Client: Which surface of the target does this minibinder cover?

Consultant: A patch of loops, strands and helix on an ASCH domain-containing protein from Penicillium, rich in lysines and hydrogen-bonding groups.

Client: Here is the target: MLLPTKSSSDIFMSIKPEHMRNIASGAKNHEYRGYLLPPSVRRIWFYTTSPVKRLEYVARISAGKPPGNVPNDDGIGNADFNAGKKKSKYGYEIISLWMLKESISLERAISTNILKGAPQKYCWVPVSLIRSRPLDEQHRVISNISEDHPGERKKETR

And the 80-residue starting binder, our baseline: MEIKLNKKQLLDLADEFAEDDFIEIFIDENGTLVFGFKSPNKYLVVSIGNSYYIIKTKKPKDSSELYEKIIKKAEELAKQ

Predicted structure:
């Protein structure tokens, strides 16, 4: 079994379908986690869990922000995070988002040794995958609809 | 307690909780899937039998909601 060279800039991370939809729509502008990512991390390749079970989106992210450092806007979870109501210790802003033109199923990711299963916490993305999916060739997601999703936030809070 | 899962059921369990920050799940070089809650509460130990996986668990001093959800889901999967 070949062990491909891993990047130090790109990670895989698991996310639930509802949360990924909220990021893609722009209703959720931060991802909240209990761990500090290494400062070299620039991008998350999101694995969307069951029932989707696919790598679909790549995000460019900020450094981790502690409670109080996330904007007090109507982004899902932001107010709760700043108020200390989330268990998460760090918020990562979604600065840019791309949708892969050819998403990768979990089954294919396993068979090609990209993943061993759903990412737990995070794991490093192979350089070969990054090179095969140049971001300037993927669909840039444009999300300017914060006024159009007032009801979606009540599902996120916990 | 012990819960017996096949490989697909174990991977489905890992998928169900993969977003949660409090589970450490990985496959070692021997193909063994290792479960743990985030430190310090690593209560789940996986061993491999012939064609199945056994989740061994020691009940924590104060069961967490997440621990109970994981055990419930593992038991549900084992019935499939």
């Amino acid at each position: 079994m070949l062990l491909p060279t891993k990047s130090s800039s790109d990670i895989f991370m698991s996310i639930k379908p509802e949360h990924m939809r909220n990021i893609a729509s722009g209703a959720k502008n931060h991802e909240y986690r209990g761990y500090l990512l290494p400062p070299s991390v620039r991008r998350i390749w999101f694995y969307t869990t069951s029932p989707v079970k696919r790598l679909e989106y790549v995000a460019r992210i900020s450094a981790g922000k502690p409670p109080g450092n996330v904007p007090n806007d109507d982004g899902i979870g932001n107010a709760d995070f700043n108020a200390g109501k989330k268990k998460s210790k760090y918020g990562y802003e979604i600065i840019s988002l791309w949708m892969l033109k050819e998403s990768i199923s979990l089954e294919r990711a396993i068979s090609t040794n990209i993943l061993k299963g759903a990412p737990q916490k995070y794991c490093w993305v192979p350089v070969s995958l990054i090179r095969s999916r140049p971001l300037d060739e993927q669909h840039r997601v444009i999300s300017n609809i914060s006024e159009d999703h007032p009801g979606e936030r009540k599902k996120e809070t916990r | 307690m012990e819960i017996k899962l096949n490989k697909k059921q174990l991977l489905d369990l890992a998928d169900e909780f993969a977003e949660d920050d409090f589970i450490e799940i990985f496959i070692d070089e021997n193909g063994t899937l290792v479960f743990g809650f985030k430190s310090p509460n690593k209560y789940l130990v996986v061993s491999i039998g012939n064609s199945y996986y056994i989740i061994k668990t020691k009940k924590p001093k104060d069961s967490s909601e997440l621990y109970e959800k994981i055990i419930k889901k593992a038991e549900e999967l084992a019935k499939q």

Consultant: All the structures and outcomes here are computed, not measured, so real binding may differ.

Client: What about D to L at position 15, F to N at 17 and I to L at 27?

Consultant: Predicted binding is much weaker. Binder D15, in the first helix, hydrogen-bonds to target Y47 and the S50 backbone, which leucine's side chain cannot do. That is a plausible cause, though the mutant has three replacements and no reliable placement.

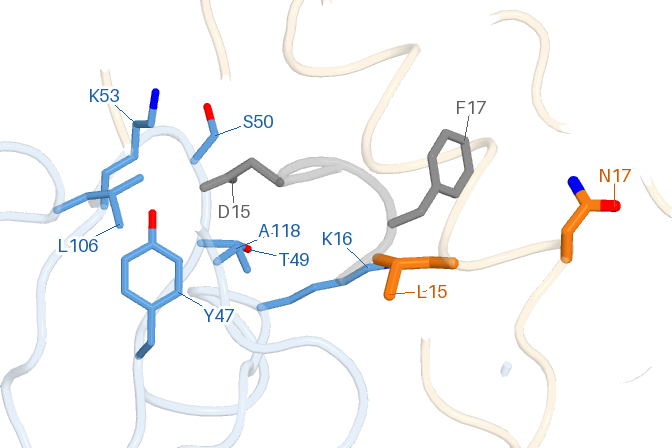
D to L at 15 and F to N at 17, overlaid on the baseline near target Y47 and S50, with old side chains gray, new ones orange and target residues blue. Here and below, any dashes link polar atoms that lie close in one sampled model; a bond that most other predictions lack is treated as absent in the text.

Client: And E to D at position 19 alone?

Consultant: It ranks lower. The binder's loop residue E19 hydrogen-bonds to target H19 and the K16 backbone. Aspartate keeps the charge but is one carbon shorter, so reach may matter in this setting; its own contacts are uncertain.

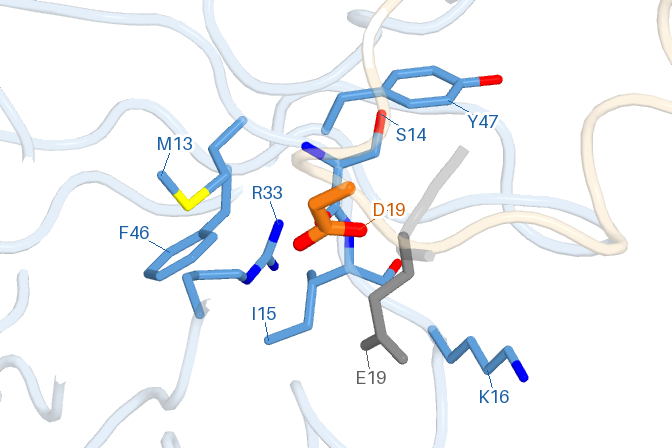
E to D at 19, overlaid near target I15 and K16.

Client: A to G at position 14, D to K at 15 and F to K at 22?

Consultant: Predicted binding is sharply reduced, with no dependable pose. Binder A14 makes a backbone hydrogen bond to target Q120, and binder F22 rests against target K87. Glycine may loosen the helix, while the added lysines face an already positive surface.

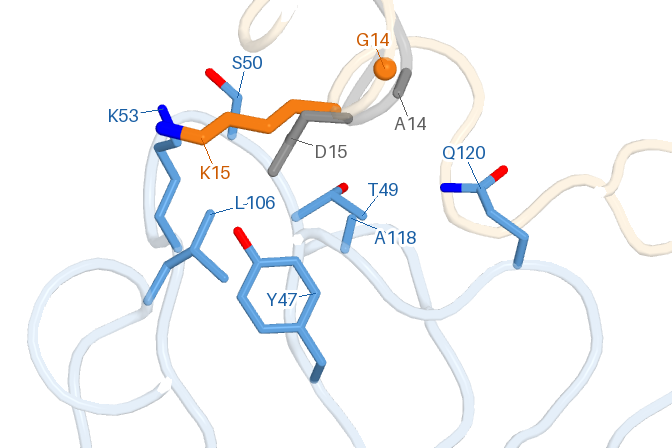
D to K at 15 and A to G at 14, overlaid near target Y47 and Q120.

Client: How about A to Q at position 18, E to S at 19 and I to L at 25?

Consultant: This mutant ranks far lower, and its placement is unclear. Binder A18 grazes target T49 and P119, while binder I25 leans on target Q120. Glutamine might crowd that space, and serine might miss glutamate's hydrogen bonds.

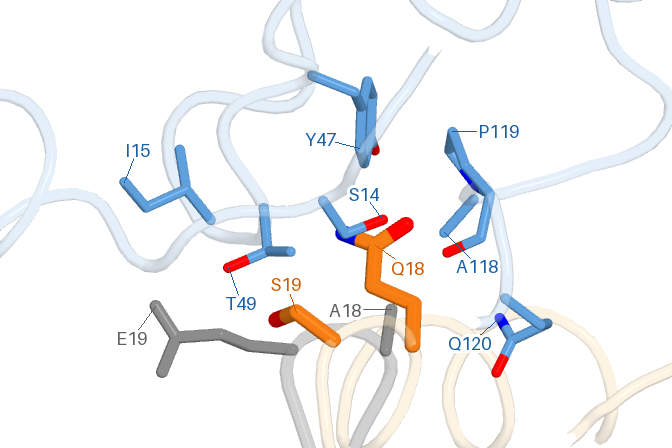
E to S at 19 and A to Q at 18, overlaid near target I15, T49 and P119.

Client: D to L at position 12, F to M at 22, I to F at 25 and K to E at 38?

Consultant: Together they are predicted to be very damaging. Leucine cannot keep binder D12's salt bridge to target K53, but without a trustworthy pose the blame cannot be divided.

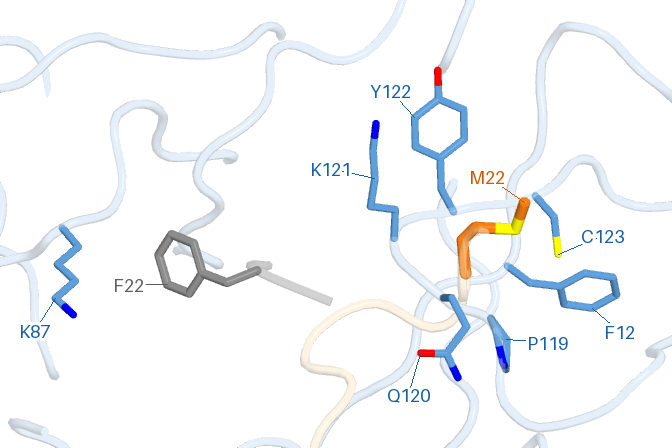
F to M at 22, overlaid near target K87.

Client: Just K to Y at position 38?

Consultant: Predicted binding is weaker, and the docking becomes uncertain. Binder K38 sits in a loop with no stable target partner, so contacts don't explain this.

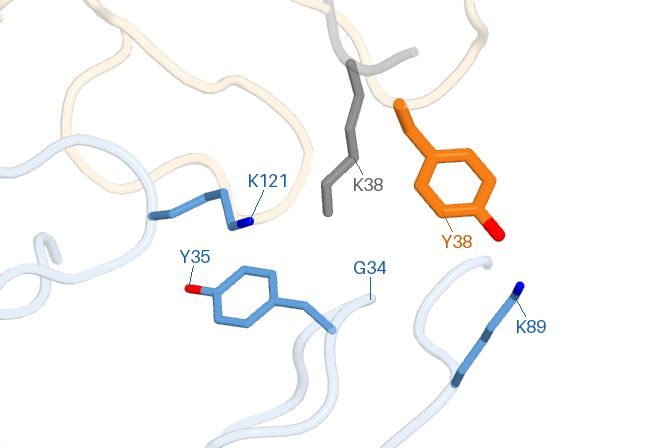
K to Y at 38, overlaid near target Y35 and K89.

Client: A to R at position 14, E to R at 19, D to E at 21 and F to W at 22?

Consultant: That is predicted to diminish binding greatly. Binder D21 lies against target R33 and Y35 and hydrogen-bonds to the G34 backbone. Extra bulk and two arginines may suit this basic surface poorly, though no clear pose emerges.

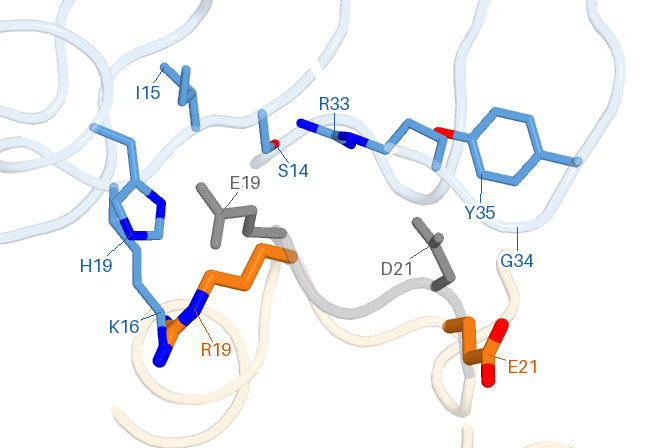
E to R at 19 and D to E at 21, overlaid near target K16, R33 and Y35.

Client: What of E to A at position 19, D to S at 21 and F to M at 22?

Consultant: Predicted binding is reduced. The binder loop loses two acids that sit by target K16 and R33, probably costing attraction and hydrogen bonds. The new arrangement is unresolved.

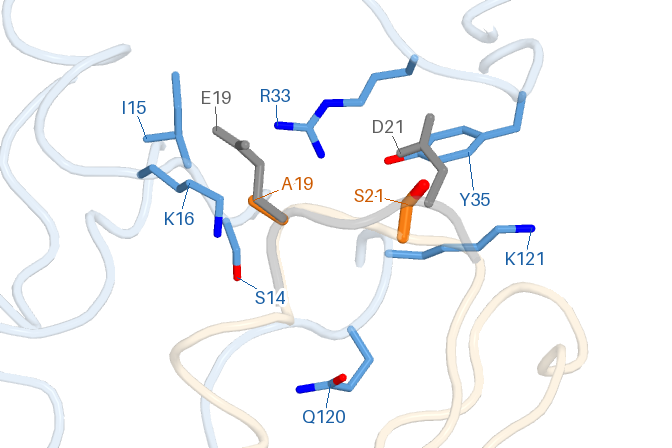
E to A at 19 and D to S at 21, near target K16, R33 and Y35.

Client: I to F at position 3, E to D at 19 and V to E at 45?

Consultant: The mutant ranks lower and lacks a convincing pose. Binder I3 and V45 make no lasting target contact. Shortening residue 19 could suffice, as it does alone, though effects on the fold are possible.

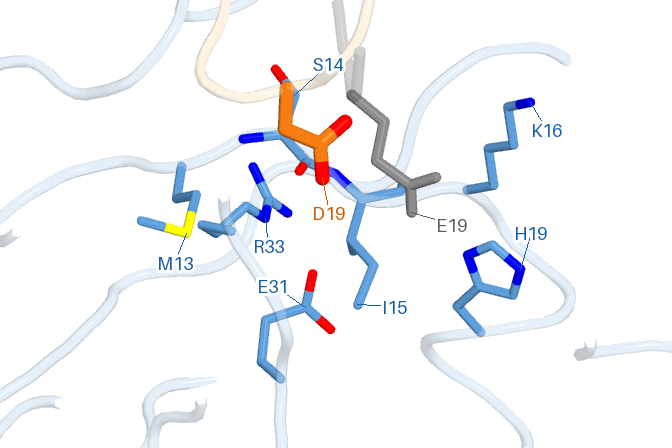
E to D at 19, overlaid near target K16 and H19.

Client: A to S at position 14, D to Q at 15 and D to Q at 21?

Consultant: Predicted binding is far weaker, with the placement in doubt. Both aspartates hydrogen-bond to target backbone. Glutamine can form such bonds too, but is longer and neutral, suggesting that polarity alone is insufficient.

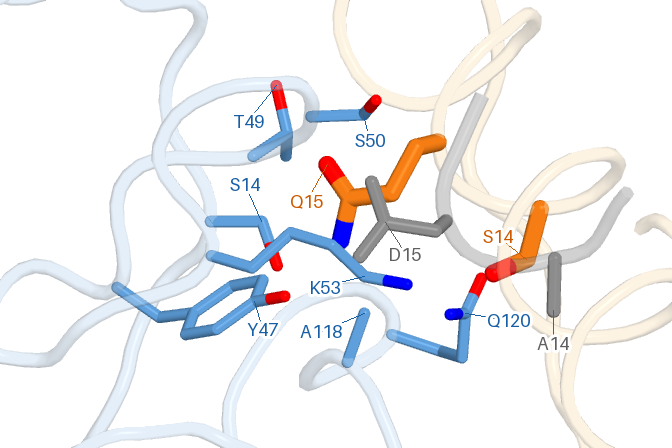
D to Q at 15 and A to S at 14, overlaid near target Y47, S50 and Q120.

Client: E to Y at position 16, I to S at 25 and S to N at 63?

Consultant: Predicted binding is improved, and this becomes the baseline. On the binder's second strand, S25 hydrogen-bonds to target Q120, where isoleucine only packs. Binder Y16 brushes target K16, whereas glutamate has no steady partner; position 63 has none either way. The new bond may help, but no replacement is isolated.

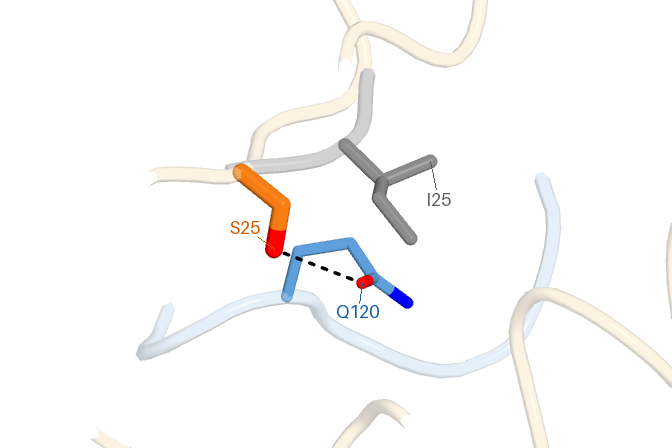
I to S at 25, beside target Q120.

Client: L to K at position 11, A to Y at 18, I to V at 27 and E to Q at 29?

Consultant: It ranks far below the new baseline and cannot be placed reliably. Tyrosine may overfill the space around binder A18, and valine may trim binder I27's packing against target K116, G117 and Q120.

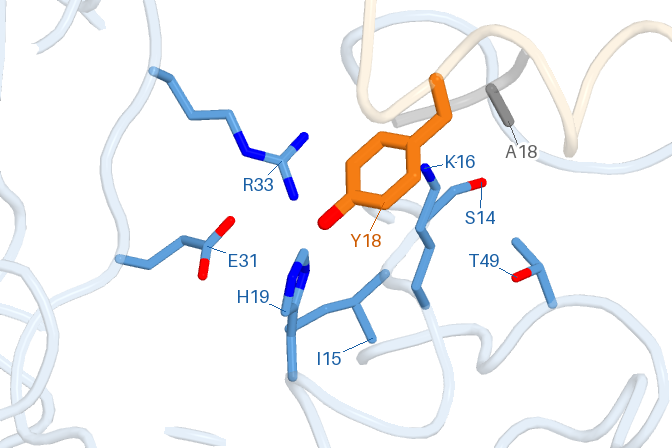
A to Y at 18, overlaid near target S14 and T49.

Client: E to Y at position 19, F to D at 22, S to N at 25 and V to G at 34?

Consultant: Predicted binding is greatly reduced. Yet binder Y19 hydrogen-bonds to target E31, binder D22 forms a salt bridge with target K87, and binder N25 still bonds to target Q120. Losing the hydrogen bonds to target K16 and H19 may outweigh these, or glycine may destabilize the binder's third strand.

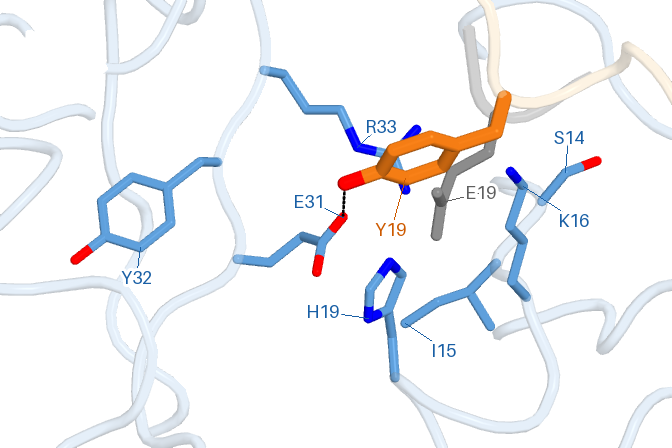
E to Y at 19, near target K16, H19 and E31.

Client: I to Y at position 27 by itself?

Consultant: This is predicted to boost binding, and it joins the baseline. Binder Y27 retains the packing against target K116, G117 and Q120 and adds a hydrogen bond to the A118 backbone. Its hydroxyl, which isoleucine lacks, likely explains the gain.

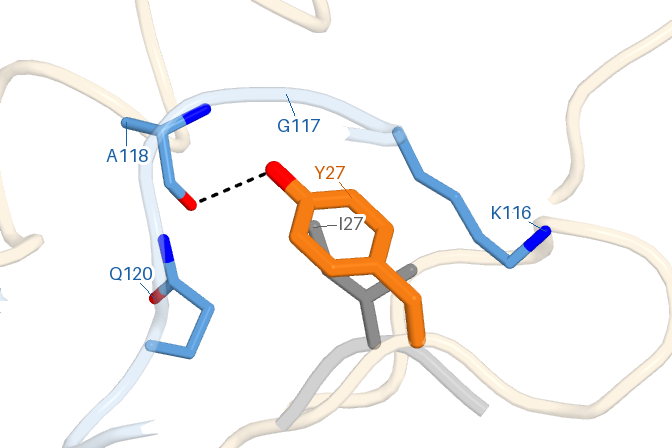
I to Y at 27, near target K116, G117, A118 and Q120.

Client: And D to Y at position 15?

Consultant: That is predicted to be severely damaging, leaving no credible pose. Binder D15 nestles among target Y47, T49, S50 and A118. This lone replacement suggests the site favors a small acid over a large ring.

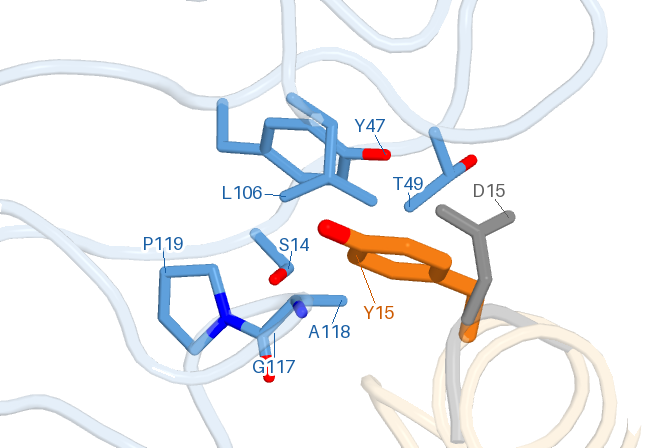
D to Y at 15, overlaid near target Y47, T49 and A118.

Client: L to E at position 11, E to D at 19, V to K at 34 and S to D at 51?

Consultant: Predicted binding is stronger, so all four enter the baseline. The binder shifts: its D19 keeps the bond to target K16's backbone and gains a salt bridge with that lysine, leaving behind target H19 and the like-charged E31. Binder Y16 now packs against target K16 and P17. Two hydrogen bonds to target Q120 disappear, as does binder residue 11's contact with target I110; positions 34 and 51 remain unengaged.

Since aspartate at 19 ranks lower in the earlier mutants, its value seems to depend on the surrounding sequence and pose.

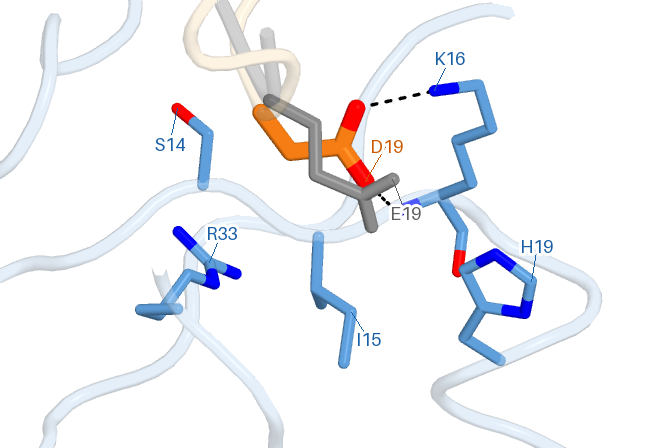
E to D at 19, near target S14, I15 and K16.

Client: V to K at position 46?

Consultant: Predicted binding is essentially unchanged, and the baseline stays. Neither side chain engages the target from this strand position, which may be why lysine is tolerated.

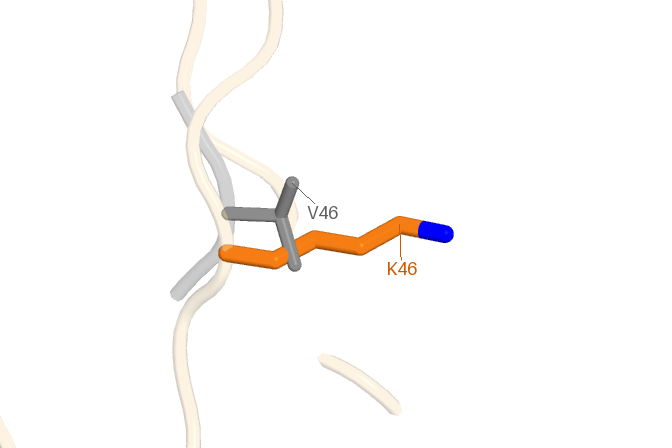
V to K at 46, with no target residue close enough to draw.

Client: Which design is best overall?

Consultant: The current baseline, which ranks far above the start and has a confidently predicted interface. It carries E11, Y16, D19, S25, Y27, K34, D51 and N63: MEIKLNKKQLEDLADYFADDDFIESFYDENGTLKFGFKSPNKYLVVSIGNDYYIIKTKKPKDNSELYEKIIKKAEELAKQ

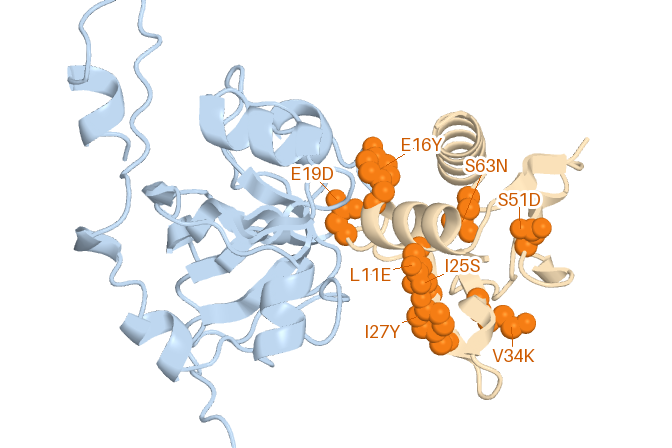
The final complex, with the target pale blue, the binder pale orange and side chains differing from the start as orange spheres.

Client: So what does this target want from a binder?

Consultant: The predictions favor short acids along the first helix and following loop: binder D12 for target K53, D15 for target Y47 and S50, D19 for target K16, and D21 for target G34. The preferred acid length at 19 depends on context.

Aromatic rings supply packing: binder Y16 covers target K16 through E18 and hydrogen-bonds to E18, F17 meets target K16, and F22 meets target K87. Tyrosine at binder position 27 is the only replacement predicted to be advantageous alone, although it is not among the final model's main contacts.

The predictions argue against replacing binder D15 and, less conclusively because those mutants combine replacements, against enlarging A18, removing the loop's acids or adding positive charge at the interface.